Student: The target is a Brachyspira protein containing a type VII secretion system EssD-like domain: MKKYIFYLMSIFFLLSCKTSMVYNIKGNDDRSHFVKIDRVEYLKPNIKYNIDGTEYNTDTLSRIYKVTRKNSLILSNAKRNNYAQKKIVELYGIKGCDHGGHIIGRQFGGSPNIDNLIPINKSLNIGEMRKTEMEWRDNLNEGNEIKDIIINIEYIYTNMRPNIIKINYTVEKYNTNYKVIKIFTNIAETNN

The starting nanobody, numbered sequentially, is: QVQLQESGGGLVQAGGSLRLSCAVSGSTSNILKMGWYRQAPGKQREFVASINFNGYITYRDSVKGRFTISRDNAKNTVYLQMNSLKPEDTAVYYCNARLQSSDVDEPGGRYWGQGTQVTVSS

In silico complex, binder last:
């Protein structure tokens, strides 16, 4: 009797915990992964969305916590969206200290919208993050590939500003490959 | 399955030109990029040029300005126009296609042609 009740409770728990909505975004007019509150767009919580071969995951607080891309990055001539970059800092960053940083850079065809933006410390953004993107670009320009990308974004408790950014990827040459792991602390600077 | 067939190689004097072609057959809807590599005797295969599905073009520095890659999507054919050829361009030229990885059961892949010889005499 108790064994069957425990078994039924376990099945119910598994079923109730395991589903996230998945959105395959089709062009700039597809806004289905957003919700509007007072005319402002926010990412939906607990979703997965795919943009041009890149998969993004949001947690229960609508924070982007994991971004994956199986296929190689592709160089692009896409332009930035200054409004969205300012908006993400206003929402979740430290004004004057952070940049609106792209998770997948615009030179690699990453989305210009808040669905691909996080607040990043200015020095990290123009320093080690830029250096990493330059390494990617240099490899792509040599005919190599940057693939199997996993970006984990970690937060402290309910803080909406990223604390740690972990980047894993594979550099594939025509006959060899190797994995790279980079870990960055997104230092929260204080205005004095 | 994708198959690649190169043509247009041959013997040419320094300063001359050749146009290589790569015809693609089979399932082509998932091609991420196409390009050319070359391999001289005793050396590693090296990148020459590529064109991706959004039209972005990349060249090896030593061929930039002399070589032009182009694509005819209607014919599923990629071309390499080689001008101002030098003896150091002598190699077997290989066409390459990178296919997009999809679900678990359909891994992407890198597909190669058999190669076409280009010989540039001094």
């Amino acid at each position: 009797m108790k064994k069957y009740i425990f078994y039924l409770m376990s099945i119910f728990f598994l079923l109730s915990c395991k589903t996230s909505m998945v959105y395959n975004i089709k062009g700039n007019d597809d806004r289905s992964h957003f919700v509007k509150i007072d005319r402002v767009e926010y990412l939906k919580p607990n979703i997965k969305y795919n943009i041009d071969g890149t998969e993004y995951n949001t947690d229960t607080l609508s924070r982007i916590y994991k971004v994956t891309r199986k296929n190689s990055l592709i160089l692009s001539n896409a332009k930035r969206n200054n409004y969205a970059q300012k908006k993400i800092v206003e929402l979740y960053g430290i004004k004057g200290c952070d940049h609106g940083g792209h998770i997948i850079g615009r030179q690699f065809g990453g989305s210009p919208n808040i669905d691909n933006l996080i607040p990043i410390n200015k020095s990290l953004n123009i320093g080690e993050m830029r250096k990493t993107e330059m390494e990617w670009r240099d490899n792509l320009n040599e005919g190599n590939e940057i693939k199997d990308i996993i970006i984990n974004i970690e937060y402290i408790y309910t803080n909406m500003r990223p604390n740690i950014i972990k980047i894993n990827y594979t550099v594939e040459k025509y006959n060899t490959n190797y994995k790279v792991i980079k870990i960055f602390t997104n230092i929260a600077e204080t205005n004095n | 399955q994708v198959q690649l067939q190169e043509s247009g190689g041959g013997l040419v004097q320094a300063g001359g030109s050749l146009r290589l072609s790569c015809a693609v057959s089979g399932s082509t809807s998932n091609i991420l990029k196409m390009g050319w590599y070359r391999q001289a005797p005793g050396k590693q295969r090296e990148f020459v040029a590529s064109i991706n599905f959004n039209g972005y073009i990349t060249y090896r520095d030593s061929v930039k300005g002399r070589f032009t890659i182009s694509r005819d999507n209607a014919k599923n054919t990629v071309y390499l126009q080689m001008n101002s050829l030098k003896p150091e361009d002598t190699a077997v030229y290989y066409c390459n296609a990178r296919l997009q990885s999809s679900d678990v059961d359909e891994p992407g892949g890198r597909y190669w042609g058999q190669g076409t010889q280009v010989t540039v005499s001094s």

Tutor: Every structure and binding effect here is a computed best guess, not a measurement.

Student: Would Asn52 to Gln with Thr58 to Ser in the nanobody help or hurt?

Tutor: Help greatly, by prediction, making this the running best. Gln52 keeps the contact with target Ile74 and also reaches Leu75, hydrogen-bonding to its backbone. Ser58 adds a hydrogen bond to target Asn141, which threonine only rested against. Either could explain the gain.

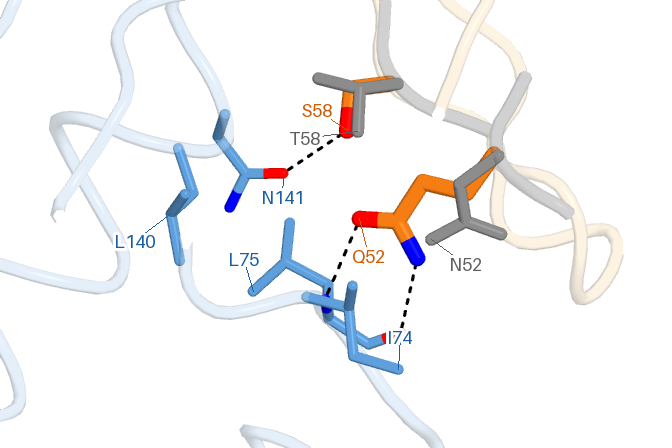
Asn52 to Gln and Thr58 to Ser near Ile74, Leu75 and Asn141, with old side chains gray, new ones orange and target residues blue. Each close-up shows one of several predicted models, with close polar atoms joined by dashes; only those that persist from model to model count as bonds in the text.

Student: Do Gln52 to Leu and Asp103 to Thr strengthen or weaken the complex?

Tutor: They weaken it sharply in the prediction, leaving no reliable pose. Leucine's side chain cannot hydrogen-bond to target Leu75, which probably matters more than changing Asp103, which only grazes target Lys70.

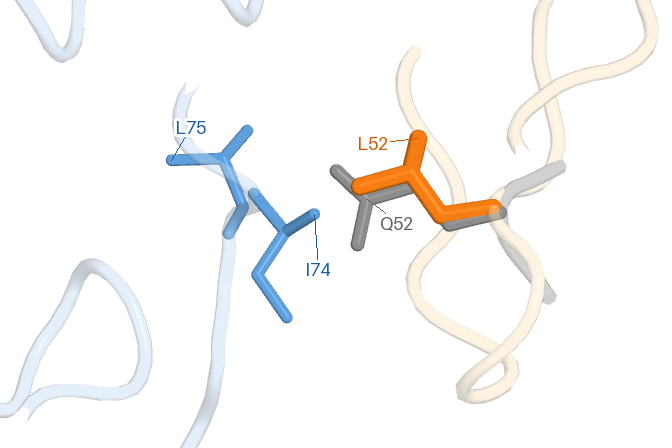
Gln52 to Leu, overlaid on the earlier pose, near target Ile74 and Leu75.

Student: What's the verdict on Leu32 to Tyr with Val104 to Leu?

Tutor: Favorable: stronger predicted binding, so both carry forward. Leu32 lay against target Asn71; Tyr32 instead meets Ile74 and hydrogen-bonds to Glu145, plausibly suiting both with its ring and hydroxyl. Position 104 makes no lasting contact either way. The gain comes despite binder Phe53 leaving Ile74 and Arg110 leaving Glu145.

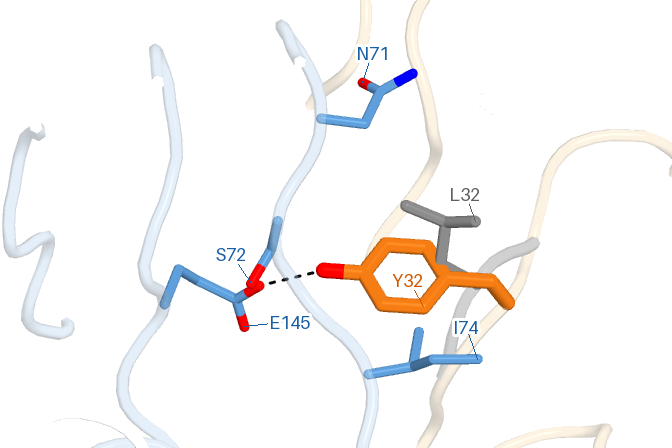
Leu32 to Tyr near target Asn71, Ile74 and Glu145.

Student: Would Lys33 to Glu with Arg110 to Ile help or hurt?

Tutor: Hurt badly, the predictions say, with no dependable pose. Lys33 and Arg110 form salt bridges with target Glu145 and Glu172, respectively. Reversing one charge and removing the other likely spoils the match with this acidic patch.

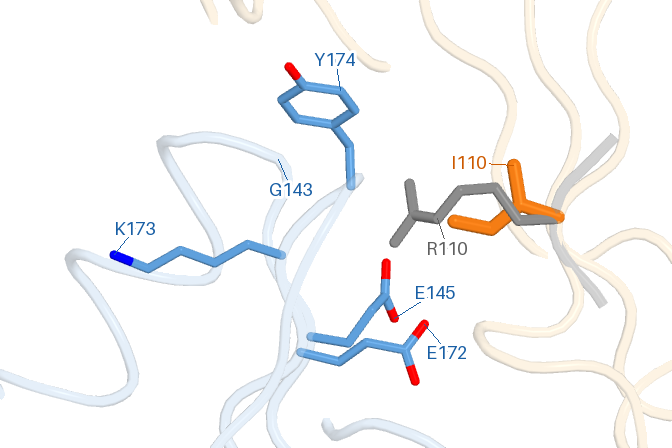
Arg110 to Ile, overlaid on the earlier pose, near target Glu145, Glu172 and Tyr174.

Student: Do Gln52 to Met, Tyr56 to Phe, Ser58 to Asp and Arg98 to Pro strengthen or weaken it?

Tutor: Predicted binding weakens drastically, and the pose is uncertain. All four alter contact residues, including Arg98, which bridges target Glu145 and Glu172, so blame cannot be assigned.

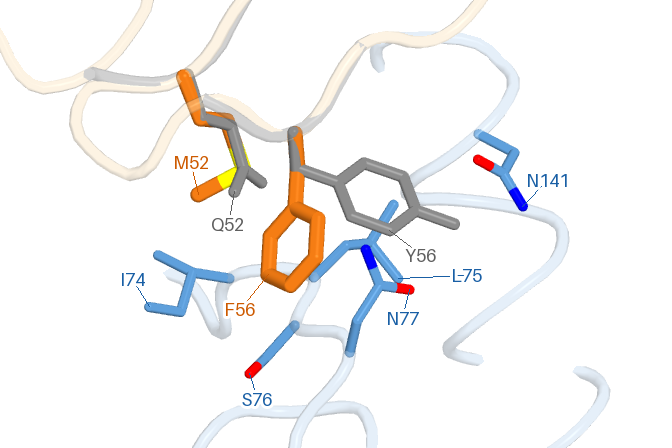
Tyr56 to Phe and Gln52 to Met, overlaid on the earlier pose, near target Ile74 through Asn77.

Student: What's the verdict on Lys33 to Arg with Tyr56 to Arg?

Tutor: Unfavorable: much weaker modelled binding. Arg33 trades the salt bridge with target Glu145 for a bond to Asn144's backbone. Tyr56 covers target Leu75, Ser76 and Asn77; arginine touches Leu75 and bonds to Asn77, but may cover this loop less well than a flat ring.

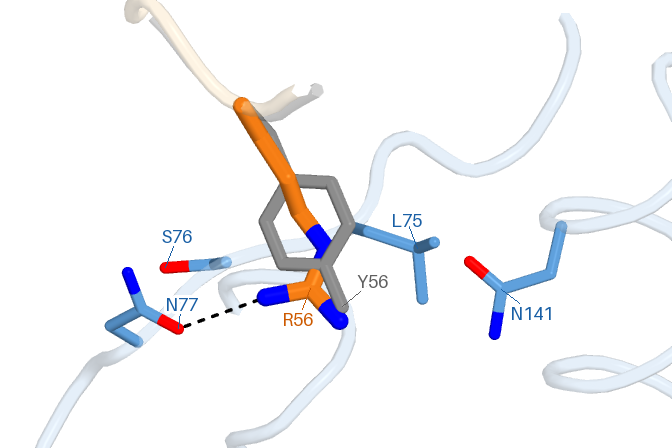
Tyr56 to Arg near target Leu75, Ser76 and Asn77.

Student: Would Lys33 to Pro with Ser58 to Asp help or hurt?

Tutor: Hurt severely, with no credible pose predicted. Proline cannot form a salt bridge with target Glu145, and aspartate puts a charge where neutral serine bonds to target Asn141.

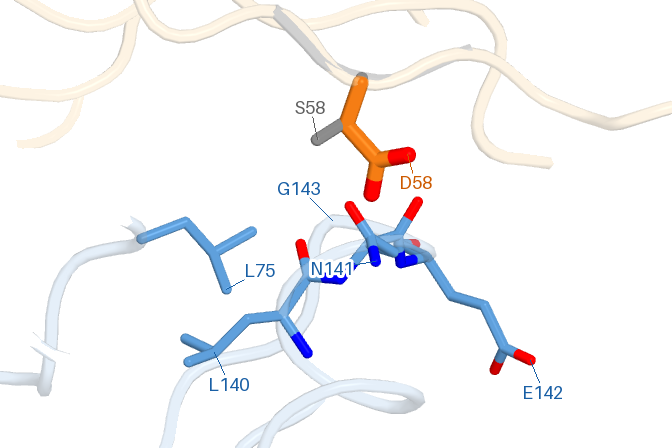
Ser58 to Asp, overlaid on the earlier pose, near target Asn141 and Glu142.

Student: Do Gln52 to Asn and Leu104 to Pro strengthen or weaken it?

Tutor: They weaken it greatly, as computed. Shorter Asn52 still bonds to target Leu75's backbone but no longer nestles against that residue. Pro104 merely brushes target Lys70, though it could reshape CDR3. Binder Lys33 also loses its salt bridge.

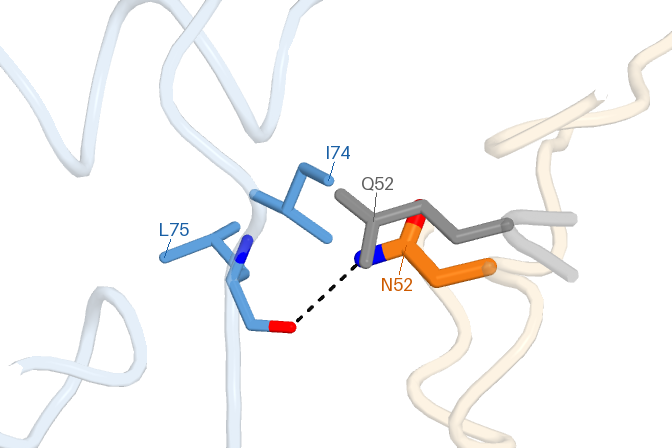
Gln52 to Asn near target Ile74 and Leu75.

Student: What's the verdict on Tyr56 to Ser, Ser58 to Thr, Tyr59 to Glu and Arg98 to Lys?

Tutor: Strongly unfavorable, with no trustworthy predicted pose. Losing the ring over target Leu75 to Asn77 may contribute, as may lysine's fewer hydrogen-bonding options toward the glutamates. Tyr59 has little contact to lose.

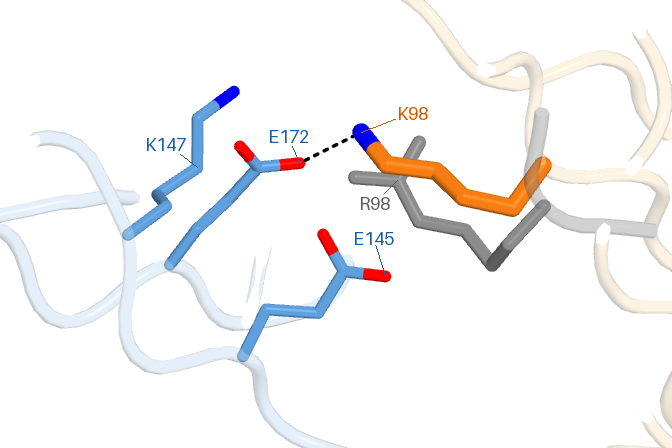
Arg98 to Lys near target Glu145, Lys147 and Glu172.

Student: Would Tyr32 to Lys with Ser58 to Val help or hurt?

Tutor: Hurt a lot, by prediction. Lys32 holds neither target Ile74 nor Glu145, so positive charge alone seems insufficient here. Val58 still touches target Asn141 but has no hydroxyl to bond with.

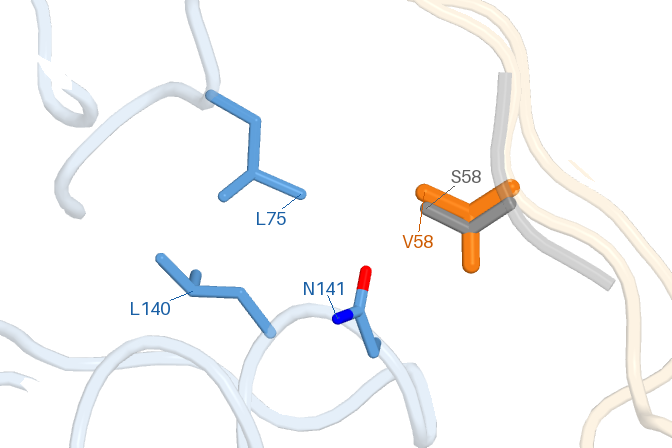
Ser58 to Val near target Leu140 and Asn141.

Student: Do Gln52 to Leu and Arg110 to Lys strengthen or weaken it?

Tutor: Modelled binding is far weaker, without a convincing pose. Lysine preserves the charge facing target Glu172, so suspicion falls again on leucine, which cannot replace glutamine's bond to target Leu75.

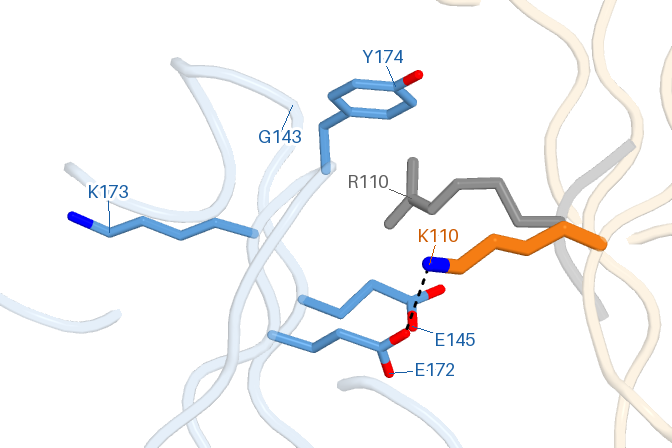
Arg110 to Lys near target Glu172, Lys173 and Tyr174.

Student: What's the verdict on Tyr32 to Trp with Ser58 to Asp?

Tutor: Very unfavorable, and the predicted pose is unreliable. Bulkier tryptophan lacks tyrosine's hydroxyl for target Glu145. But every design with aspartate replacing the serine beside target Asn141 has fared this way, so tryptophan may not be responsible.

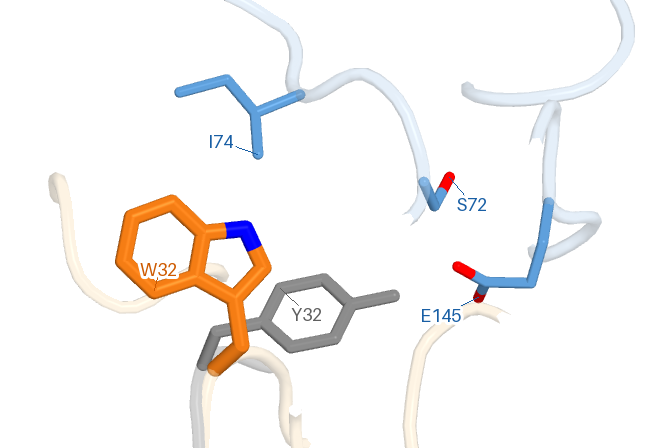
Tyr32 to Trp, overlaid on the earlier pose, near target Ile74 and Glu145.

Student: Would Asn54 to Tyr with Arg98 to His help or hurt?

Tutor: Hurt substantially, as modelled. Tyr54 gives up asparagine's bond to target Leu75's backbone. His98, shorter and mostly neutral, hydrogen-bonds to target Glu145 but forms neither salt bridge. Binder Lys33 and Arg110 lose theirs too.

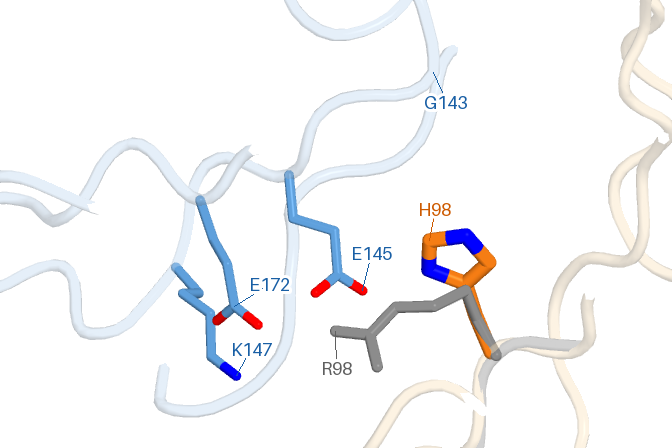
Arg98 to His near target Glu145 and Glu172.

Student: Do Lys33 to Arg, Ser58 to Tyr, Arg98 to Gly and Ser101 to Phe strengthen or weaken it?

Tutor: They are expected to weaken it greatly. Arg33 rests on target Gly143 and Gly98 loses contact, removing both positions' salt bridges. Tyr58 and Phe101 forfeit hydrogen bonds to target Asn141 and Asn71, respectively, and binder Gln52 loses its packing.

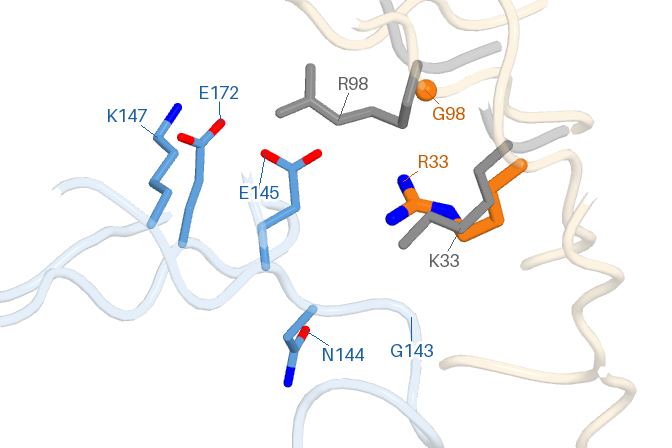
Lys33 to Arg and Arg98 to Gly near target Gly143, Glu145 and Glu172.

Student: What's the verdict on Lys33 to Arg, Asp105 to Gly, Glu106 to Leu and Arg110 to Lys?

Tutor: Favorable: stronger computed binding, and a new running best. Arg33 exchanges its salt bridge for backbone bonds to target Gly143 and Asn144. Lys110 keeps target Glu172 and bonds to Lys173's backbone, while binder Arg98 trades Glu172 for Gly143's backbone.

Positions 105 and 106 have no stable contacts, though shedding two negative charges may suit an acidic site. No substitution earns sole credit, but Arg33 and Lys110 are evidently tolerable, pointing to their companions in the earlier losses.

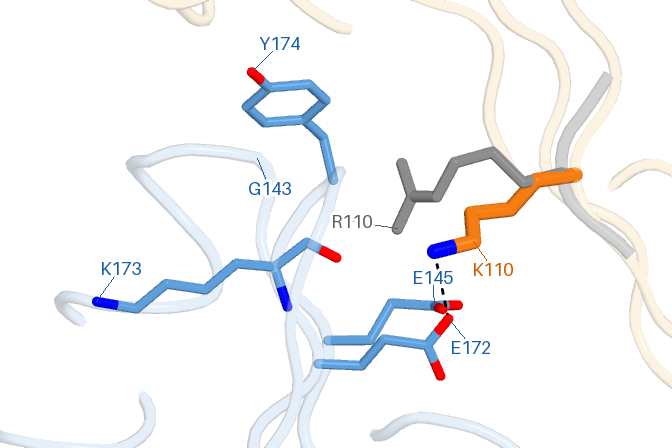
Arg110 to Lys near target Glu172, Lys173 and Tyr174.

Student: Would Gln52 to Phe with Tyr56 to Leu help or hurt?

Tutor: Hurt, by prediction, though less drastically than the other losses. Both retain their packing along target Ile74 to Asn77, but Phe52 lacks the bond to Leu75's backbone. Greasy contact alone appears insufficient.

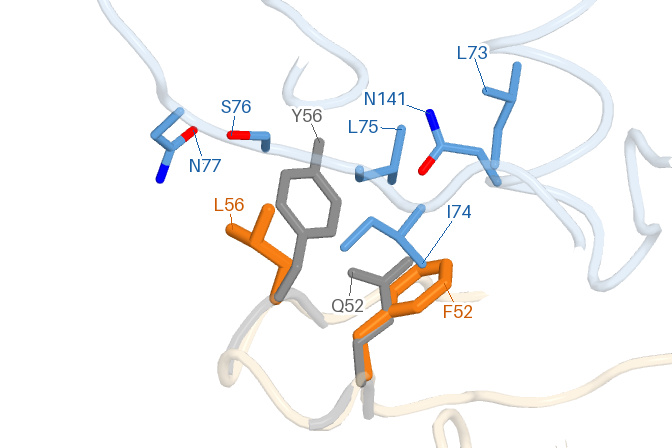
Gln52 to Phe and Tyr56 to Leu near target Ile74 through Asn77.

Student: Do Ser58 to Gly and Arg98 to Ser strengthen or weaken it?

Tutor: They weaken predicted binding greatly. Gly58 lets go of target Asn141, and Ser98 scarcely reaches target Glu145, losing the salt bridge and the bond to Gly143. Binder Arg33 and Arg45 also lose bonds.

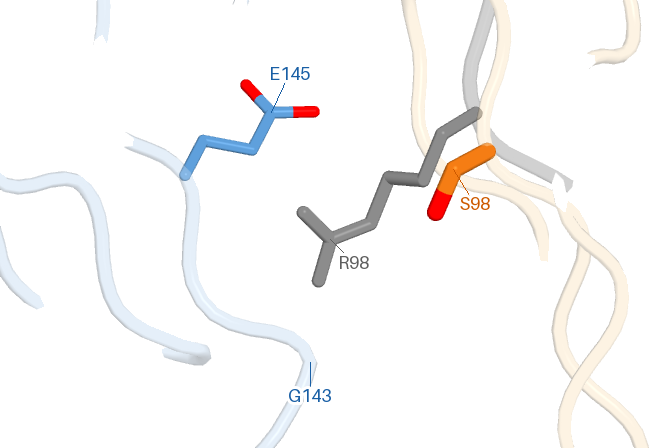
Arg98 to Ser near target Gly143 and Glu145.

Student: Which design is best overall?

Tutor: The one combining Tyr32, Arg33, Gln52, Ser58, Leu104, Gly105, Leu106 and Lys110. It has a confident pose and far better predicted binding than the start: QVQLQESGGGLVQAGGSLRLSCAVSGSTSNIYRMGWYRQAPGKQREFVASIQFNGYISYRDSVKGRFTISRDNAKNTVYLQMNSLKPEDTAVYYCNARLQSSDLGLPGGKYWGQGTQVTVSS

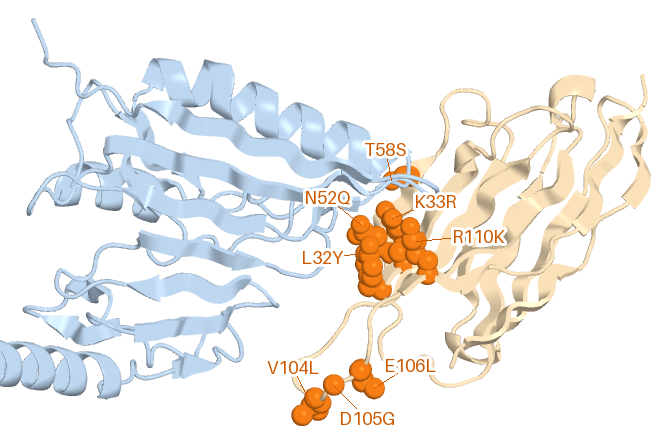
The final complex, with target pale blue, binder pale orange and substituted side chains as orange spheres.

Student: What does this target want from a binder?

Tutor: The predictions favor packing combined with hydrogen bonds along target Ile74 to Asn77: glutamine at binder position 52, asparagine at 54 and tyrosine at 56. They favor tyrosine at 32, spanning target Ile74 and Glu145, and small serines at 58 and 101 for target Asn141 and Asn71. The target's Gly143 to Glu145 stretch and Glu172 suit positive side chains: arginine at 98, and arginine or lysine at 33 and 110. Binder framework residues Tyr37, Arg45, Phe47 and Trp112, never varied, hold target Glu142, Gly143 and Tyr174.

Since substitutions always came in groups, individual preferences remain inferences. Still, the predictions argue against nonpolar residues at 52, aspartate or bulk at 58, replacing Arg98, and stripping positive charge from the surface facing the target's glutamates.